# A minibinder against a phage-related protein from Xanthomonadaceae

The starting design was a mostly helical minibinder of 77 residues, set against a phage-related protein from Xanthomonadaceae. Every structure and outcome here was predicted; none was measured.

Target: MSEILLFTVEEIFKLSGRPGPVLVPGILNKPSLPSIRIGTPIFIVTPSGDRIDTQIAGVEMINYGRMPLPDSPSAPIGLPSSLSKDQIPIGSKVYLTSTGGDRAGA

Starting design: DPELDSVSDEALEEARRFLTRVMRRPLIVRTERSRRLLKRYILANGIRPVSSPEEAKEGMRNGSPEALRILEELYAQ

Co-folded model of the target and the binder:
Amino acid sequence: MSEILLFTVEEIFKLSGRPGPVLVPGILNKPSLPSIRIGTPIFIVTPSGDRIDTQIAGVEMINYGRMPLPDSPSAPIGLPSSLSKDQIPIGSKVYLTSTGGDRAGA
Amino acid sequence: DPELDSVSDEALEEARRFLTRVMRRPLIVRTERSRRLLKRYILANGIRPVSSPEEAKEGMRNGSPEALRILEELYAQ
């Protein structure tokens, strides 16, 4: 089993029309990351060491128009309705769960 | 406008904070005009869920023309 850090939570939002909390910065577009989508299993480790197993419930699109993109754009992720923003402190680390569709360690 | 009134003050402030964070630029919503613009942005799905980060990146430039215009106006004030 391998653990891939996706990001560290810097802020959490409750956006209208989402099932659960939205975590920022979200997933950076790095070539070394595997493909990520709705349903991808993840786990979250809080600063106190608690582990929360969950899955990606949404990915947020922001339409920048003609405004400059940030240097390292990321896609904030949404969690399922079973989780609330109070359960996830700032500083929590979000990891990709390495799982069964692939060979282990691949 | 009843559709604009459907956006609660809480939803409006959360969207403002989210945009401030993700744009790395303060979004100032002090006037009734700017508040209505942000409500229109929310209703035009200026921030919307997609299935993957790749889809999110692709949509950053090719989203709703209305949402694009509103976002630019919000930051031009």

The binder's second helix lay across a hydrophobic patch, resting Phe18 on target Phe13, Leu15, Val24, Ile62 and Pro76. Binder Arg17 and Arg21 formed salt bridges with target Glu11 and Glu10, respectively. The binder's strand met target Val59 and Met61, while its fourth and fifth helices touched the target loop beginning at Asn63.

Each variant was made from, and compared with, the best binder so far, called the reference. Replacements were carried forward only when the variant improved on it.

## Around the rim of the interface

The first variant had serine in place of Ala11, alanine in place of Arg17, glycine in place of Arg25 and lysine in place of Arg48. Arg17 had paired with target Glu11 and Arg48 had leaned on target Met61; the others made glancing contacts. The set left the predicted interaction essentially unchanged. Lys48 gained a backbone hydrogen bond to target Met61, and the lost Arg17 salt bridge seemed dispensable or compensated.

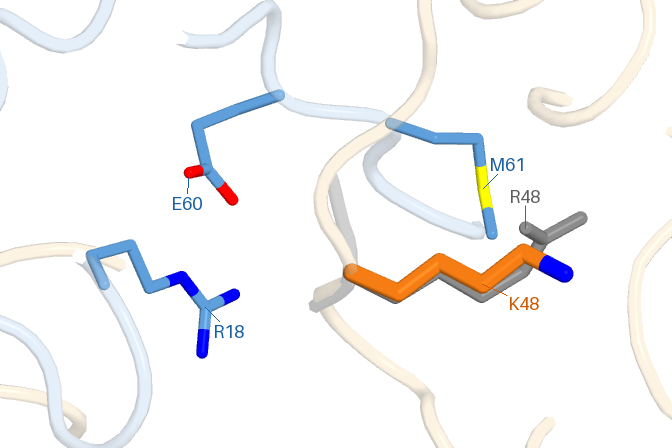
Lysine (orange) in place of binder Arg48 (gray), with target Arg18, Glu60 and Met61 (blue). The close-ups each come from a single predicted structure, whose polar contacts are dashed; only those that persist from model to model count as bonds in the text.

Next came lysine in place of Glu14, the partner of target Lys85, and phenylalanine in place of Ala56, which had grazed target Met61 and Ala75. The predicted binding outcome, against the reference, was a loss. Phe56 made broader contacts, but Lys14 gave up the salt bridge and a hydrogen bond to the target backbone, which may have outweighed them.

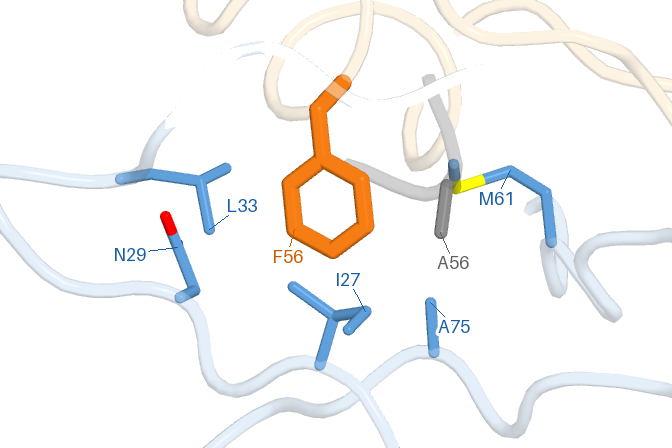
Phenylalanine in place of Ala56, with target Ile27, Asn29 and Met61, the old binder overlaid on the new pose.

Tryptophan in place of Val50, which had rested on target Val59 and Met61, accompanied asparagine in place of Leu71, which had touched target Met67. Predicted affinity registered as flat. Trp50 kept the same partners, suggesting that extra bulk added little, and Asn71 traded its packing for a hydrogen bond to the backbone of target Asn63.

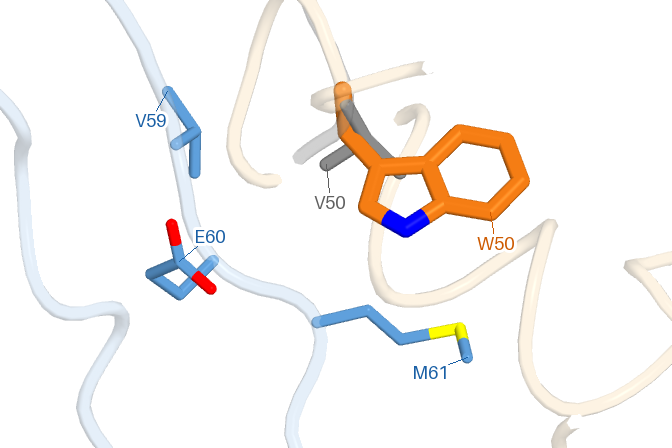
Tryptophan in place of Val50, with target Val59, Glu60 and Met61.

Arginine went in place of Ser64, which had brushed target Asn63, and isoleucine in place of Tyr75, which had lain against target Met67. With these on the binder, computed binding stayed about level. Both contacts persisted, so target Met67 apparently did not require an aromatic partner.

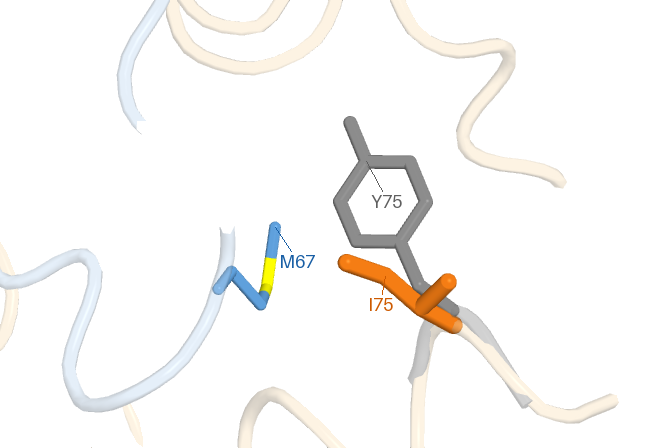
Isoleucine in place of Tyr75, with target Met67.

## The second helix and the strand

Another variant combined tryptophan in place of Arg17, glutamate in place of Arg25, and phenylalanine in place of both Val50 and Leu71. The old residues' target partners included Glu11, Phe13, Val59, Met61 and Met67. The main point about this combination was that it greatly weakened the predicted interaction. No reliable bound arrangement emerged, leaving no contacts to explain why.

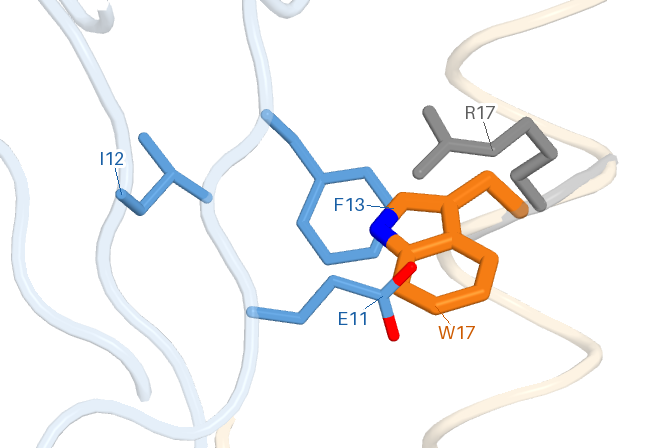
Tryptophan in place of Arg17, overlaid on the earlier design's pose, with target Glu11, Ile12 and Phe13.

Tyrosine in place of Arg21, the partner of target Glu10, came with aspartate in place of Met60, which had contacted target Tyr64 and Pro73. With the reference as the point of comparison, modelled binding was a wash. Tyr21 hydrogen-bonded to target Glu10 and packed more widely, perhaps offsetting the contacts Asp60 gave up in shifting to target Met61.

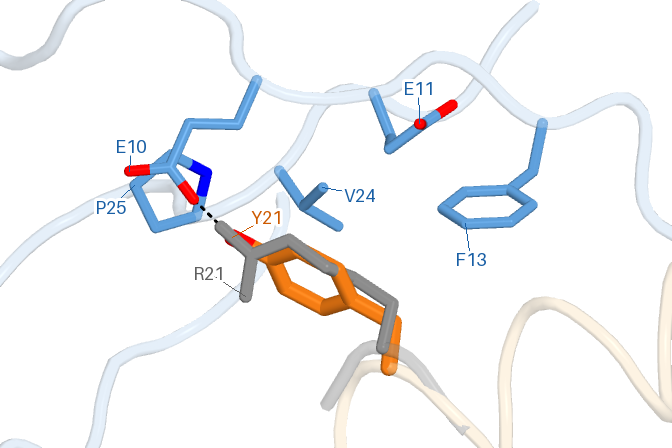
Tyrosine in place of Arg21, with target Glu10, Glu11, Val24 and Pro25.

Tyrosine was also tried in place of Arg17, beside target Glu11 and Phe13, with glutamate in place of Arg61, which had skimmed target Asn63. Predicted affinity registered a fall. Tyr17 reached into the hydrophobic patch and hydrogen-bonded to target Glu60, but the salt bridges from binder positions 17 and 21 both vanished. The wider packing possibly failed to repay that double loss.

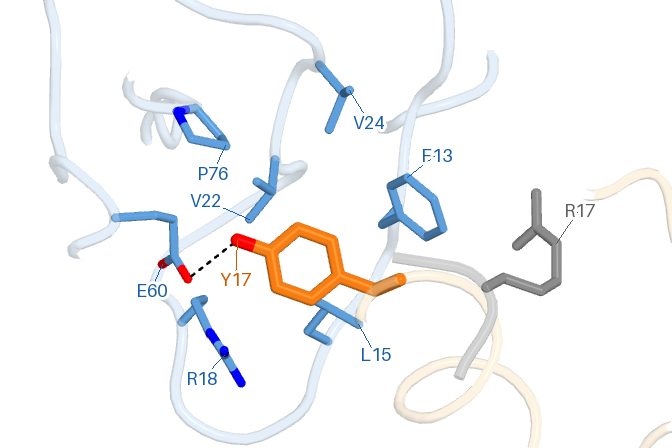
Tyrosine in place of Arg17, with target Phe13, Leu15, Val22, Val24 and Glu60.

Glutamine in place of Phe18, which had covered the hydrophobic patch, was paired with valine in place of Arg48, which had lain on target Met61. With these on the binder, predicted binding dropped far below the reference. The binder could not be placed with confidence; a polar amide was plausibly a poor substitute for a ring among nonpolar neighbours.

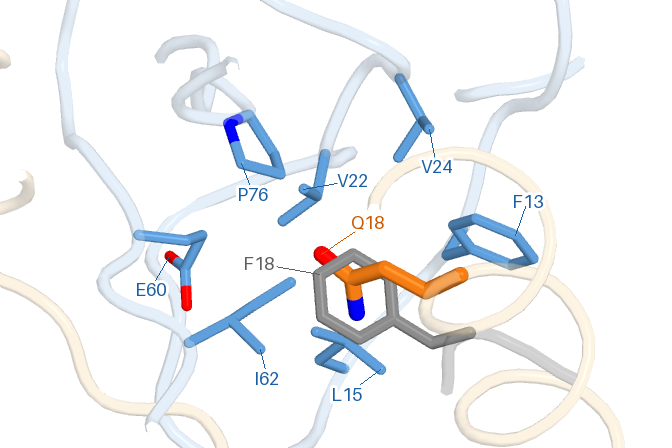
Glutamine in place of Phe18, with target Phe13, Leu15, Val24, Ile62 and Pro76.

Valine in place of Arg48, at target Met61, recurred with isoleucine in place of Glu54, which had lacked a steady contact. This pair left the modelled interaction much as it was. Val48 kept the packing and added a backbone hydrogen bond to the same residue. Its tolerance here pointed to Gln18 as the cause of the preceding loss.

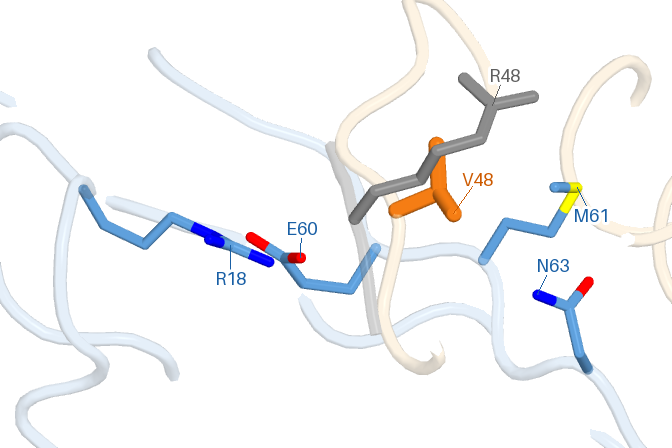
Valine in place of Arg48, with target Arg18, Glu60, Met61 and Asn63.

A broader variant had aspartate in place of Arg21, tryptophan in place of Val22, tyrosine in place of Val50 and leucine in place of Ser51. Their respective target contacts had included Glu10, Ile62, Val59 and, faintly, Arg37. The predicted binding outcome was a large loss. Repulsion between Asp21 and the target's glutamates was conceivable, as was crowding by Trp22, but no dependable structure supported either.

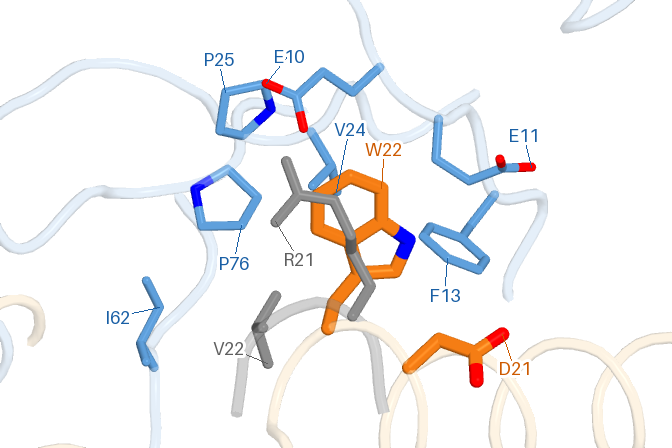
Tryptophan in place of Val22 and aspartate in place of Arg21, with target Glu10, Glu11 and Ile62.

## The loops flanking the fourth helix

Tryptophan went in place of Gly59 and glutamine in place of Gly63; both glycines had lightly touched target Asn63. Computed affinity registered a decline. Trp59 settled on target Met61 and Gln63 hydrogen-bonded to target Asn63, so the contacts did not explain the result. Glycine's small size or backbone freedom may have mattered.

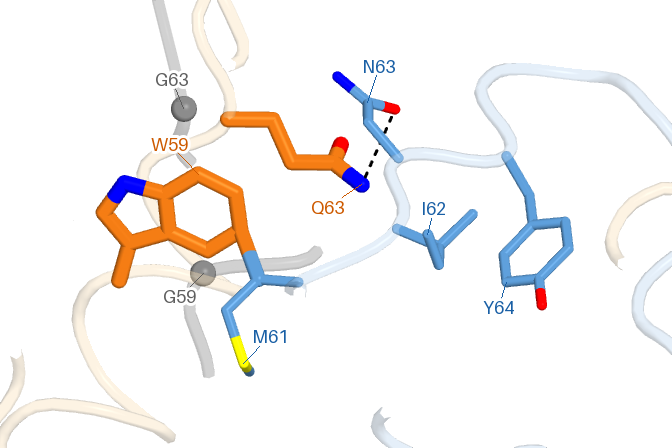
Tryptophan and glutamine in place of Gly59 and Gly63, with target Met61 and Asn63, the old binder overlaid on the new pose.

Alanine in place of Arg25 accompanied asparagine in place of Ser52; the originals had grazed target Met67 and Ile36, respectively. With these on the binder, predicted binding was roughly flat. Asn52 leaned on target Arg37 while binder Leu71 left target Met67, perhaps an even exchange.

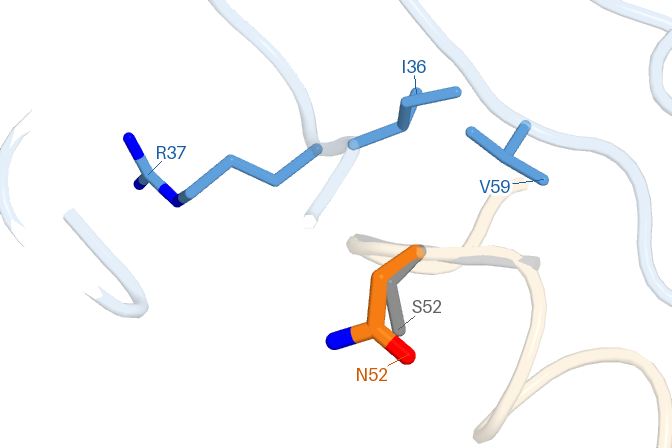
Asparagine in place of Ser52, with target Ile36, Arg37 and Val59.

Glutamate in place of Ser51, which had scarcely reached target Arg37, came with alanine in place of Leu68, which had rested on target Asn63 and Gly65. The main point about this pair was that it greatly strengthened the predicted interaction, and the variant became the reference. Glu51 formed a salt bridge with target Arg37, plus packing and a backbone hydrogen bond with target Ile38, while Ala68 kept only faint contacts. Charge pairing was the likelier explanation, although neither replacement was tested alone.

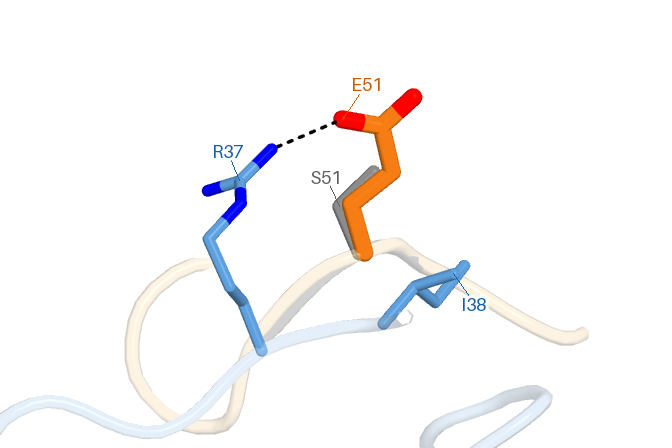
Glutamate in place of Ser51, with target Arg37 and Ile38.

## The hydrophobic patch and surrounding loops

Aspartate went in place of Arg17, then lying on target Phe13 near target Lys85, and leucine in place of Tyr75, on target Met67. The predicted binding outcome was a gain, and both were carried forward. Asp17 hardly touched the target, Leu75 retained its partner, and binder Arg24 reached target Pro70. Removing a positive charge near target Lys85 may have helped, but the leucine could also have contributed.

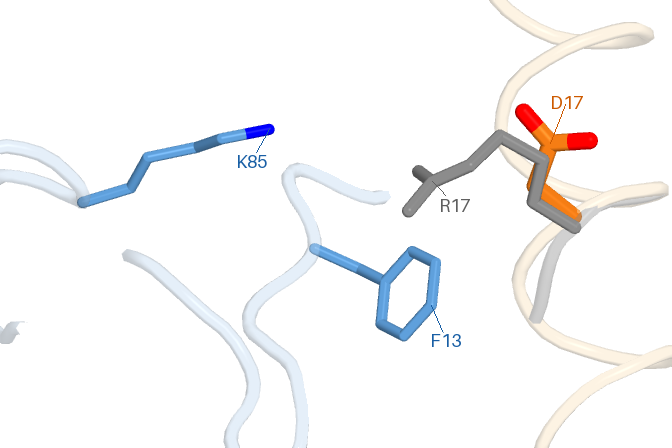
Aspartate in place of Arg17, with target Phe13 and Lys85.

The next variant had isoleucine in place of Phe18, methionine in place of Asn45, tyrosine in place of Ile47 and proline in place of Val50. Phe18 had covered the patch, Val50 had by now formed a backbone hydrogen bond with target Val59, and the others had made light contacts. Predicted affinity registered a steep fall. No trustworthy complex emerged, but plausible causes included the missing ring and proline's inability to donate a backbone hydrogen bond.

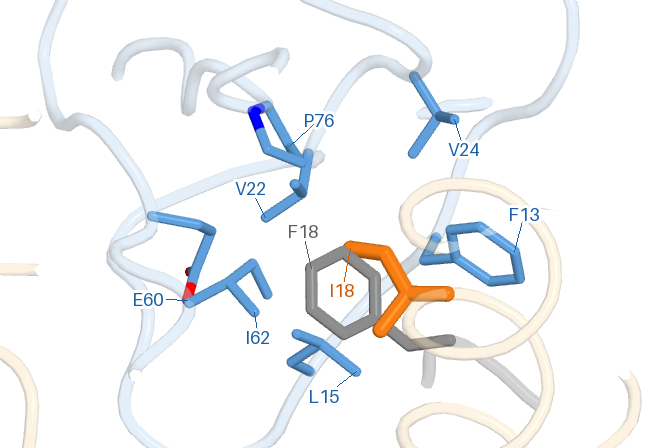
Isoleucine in place of Phe18, with target Phe13, Leu15, Val24 and Ile62.

Glutamine in place of Phe18, on the patch, was then combined with tyrosine in place of Leu19, which had brushed target Ile62. With these on the binder, computed binding was far down. Gln18 retained only target Phe13 and Ile62, Tyr19 leaned on the latter, and binder Glu51 lost its salt bridge. A neighbouring ring apparently could not stand in for Phe18.

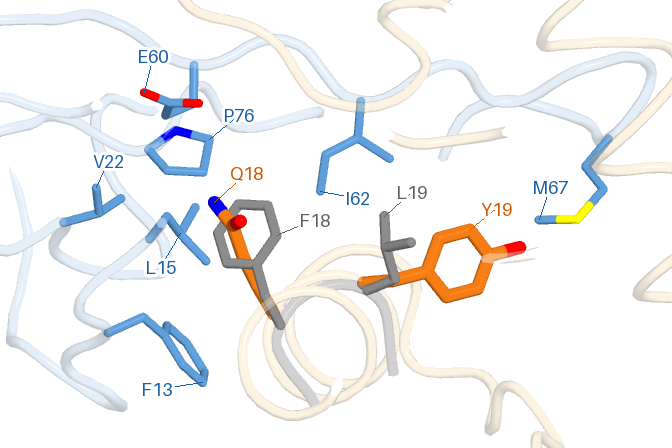
Glutamine in place of Phe18 and tyrosine in place of Leu19, with target Phe13, Leu15 and Ile62.

Arginine in place of Asp17 came with isoleucine in place of Pro49, tyrosine in place of Lys57 and isoleucine in place of Leu71. Asp17 had grazed target Phe13, Pro49 had skimmed target Arg18, Lys57 had lacked a steady partner, and Leu71 had rested on target Tyr64. Together the replacements strengthened the predicted interaction, giving a new reference.

Tyr57 hydrogen-bonded to the target backbone at Ile27, Leu28 and Asn29 and packed against target Asn29, Ser74 and Ala75, a site seemingly suited to a ring tipped with a hydroxyl. Arg17 paired with target Glu11, Ile49 rested on target Arg18, and Ile71 kept its predecessor's contact. No single replacement could be credited.

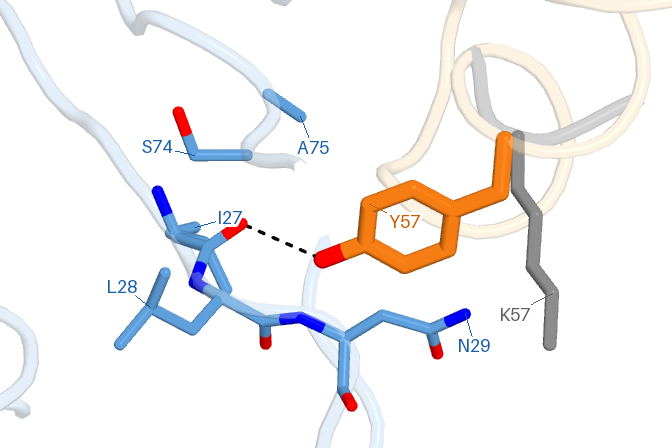
Tyrosine in place of Lys57, with target Ile27, Leu28, Asn29, Ser74 and Ala75.

Threonine in place of Phe18, still on the patch, accompanied isoleucine in place of Met23, which had touched target Tyr64. Against the reference, the predicted binding outcome was a loss. Ile23 added target Ile62, but Thr18 reached only target Phe13 and Leu15, probably being too small and polar to cover the surface.

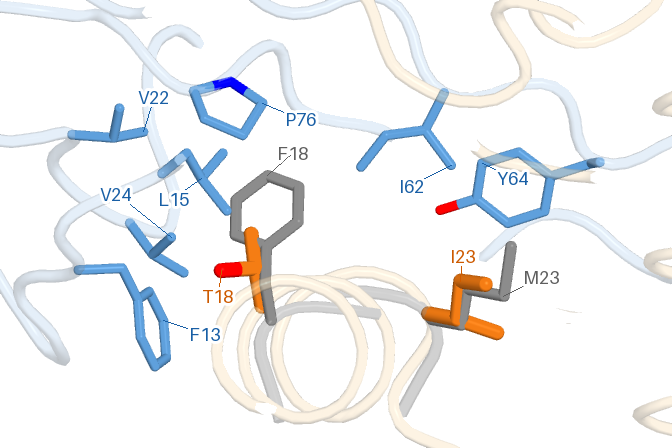
Threonine in place of Phe18 and isoleucine in place of Met23, with target Phe13, Leu15, Ile62 and Tyr64.

## The interface as a whole

The best design differed from the start by Ile49, Glu51, Tyr57, Ala68, Ile71 and Leu75. It had a confidently modelled interface and was predicted to bind far better.

Final design: DPELDSVSDEALEEARRFLTRVMRRPLIVRTERSRRLLKRYILANGIRIVESPEEAYEGMRNGSPEAARIIEELLAQ

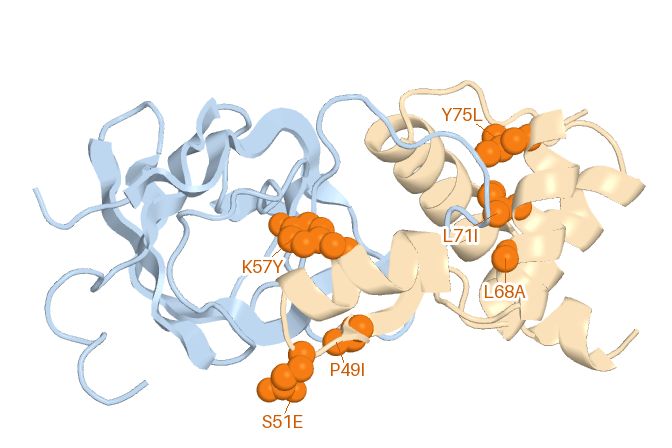
The final complex, with the target pale blue, the binder pale orange and side chains differing from the start as orange spheres.

The predictions most consistently favored keeping binder Phe18 on the hydrophobic patch: every variant that replaced it fared worse, though each carried other changes. They also favored designs with an acidic residue at binder position 51 facing target Arg37, a tyrosine at 57 reaching the loop around target Asn29, and a strand whose positions 48 and 50 could make backbone hydrogen bonds with target Met61 and Val59.

Elsewhere on the binder, arginine or tyrosine at 21 suited target Glu10, aliphatic side chains at 71 and 75 suited target Tyr64 and Met67, and position 17 accepted either charge. On the evidence of combined replacements, the predictions favored avoiding charge reversal at 14 or 21, proline at 50, larger residues in place of Gly59 and Gly63, and above all a smaller or polar side chain at 18.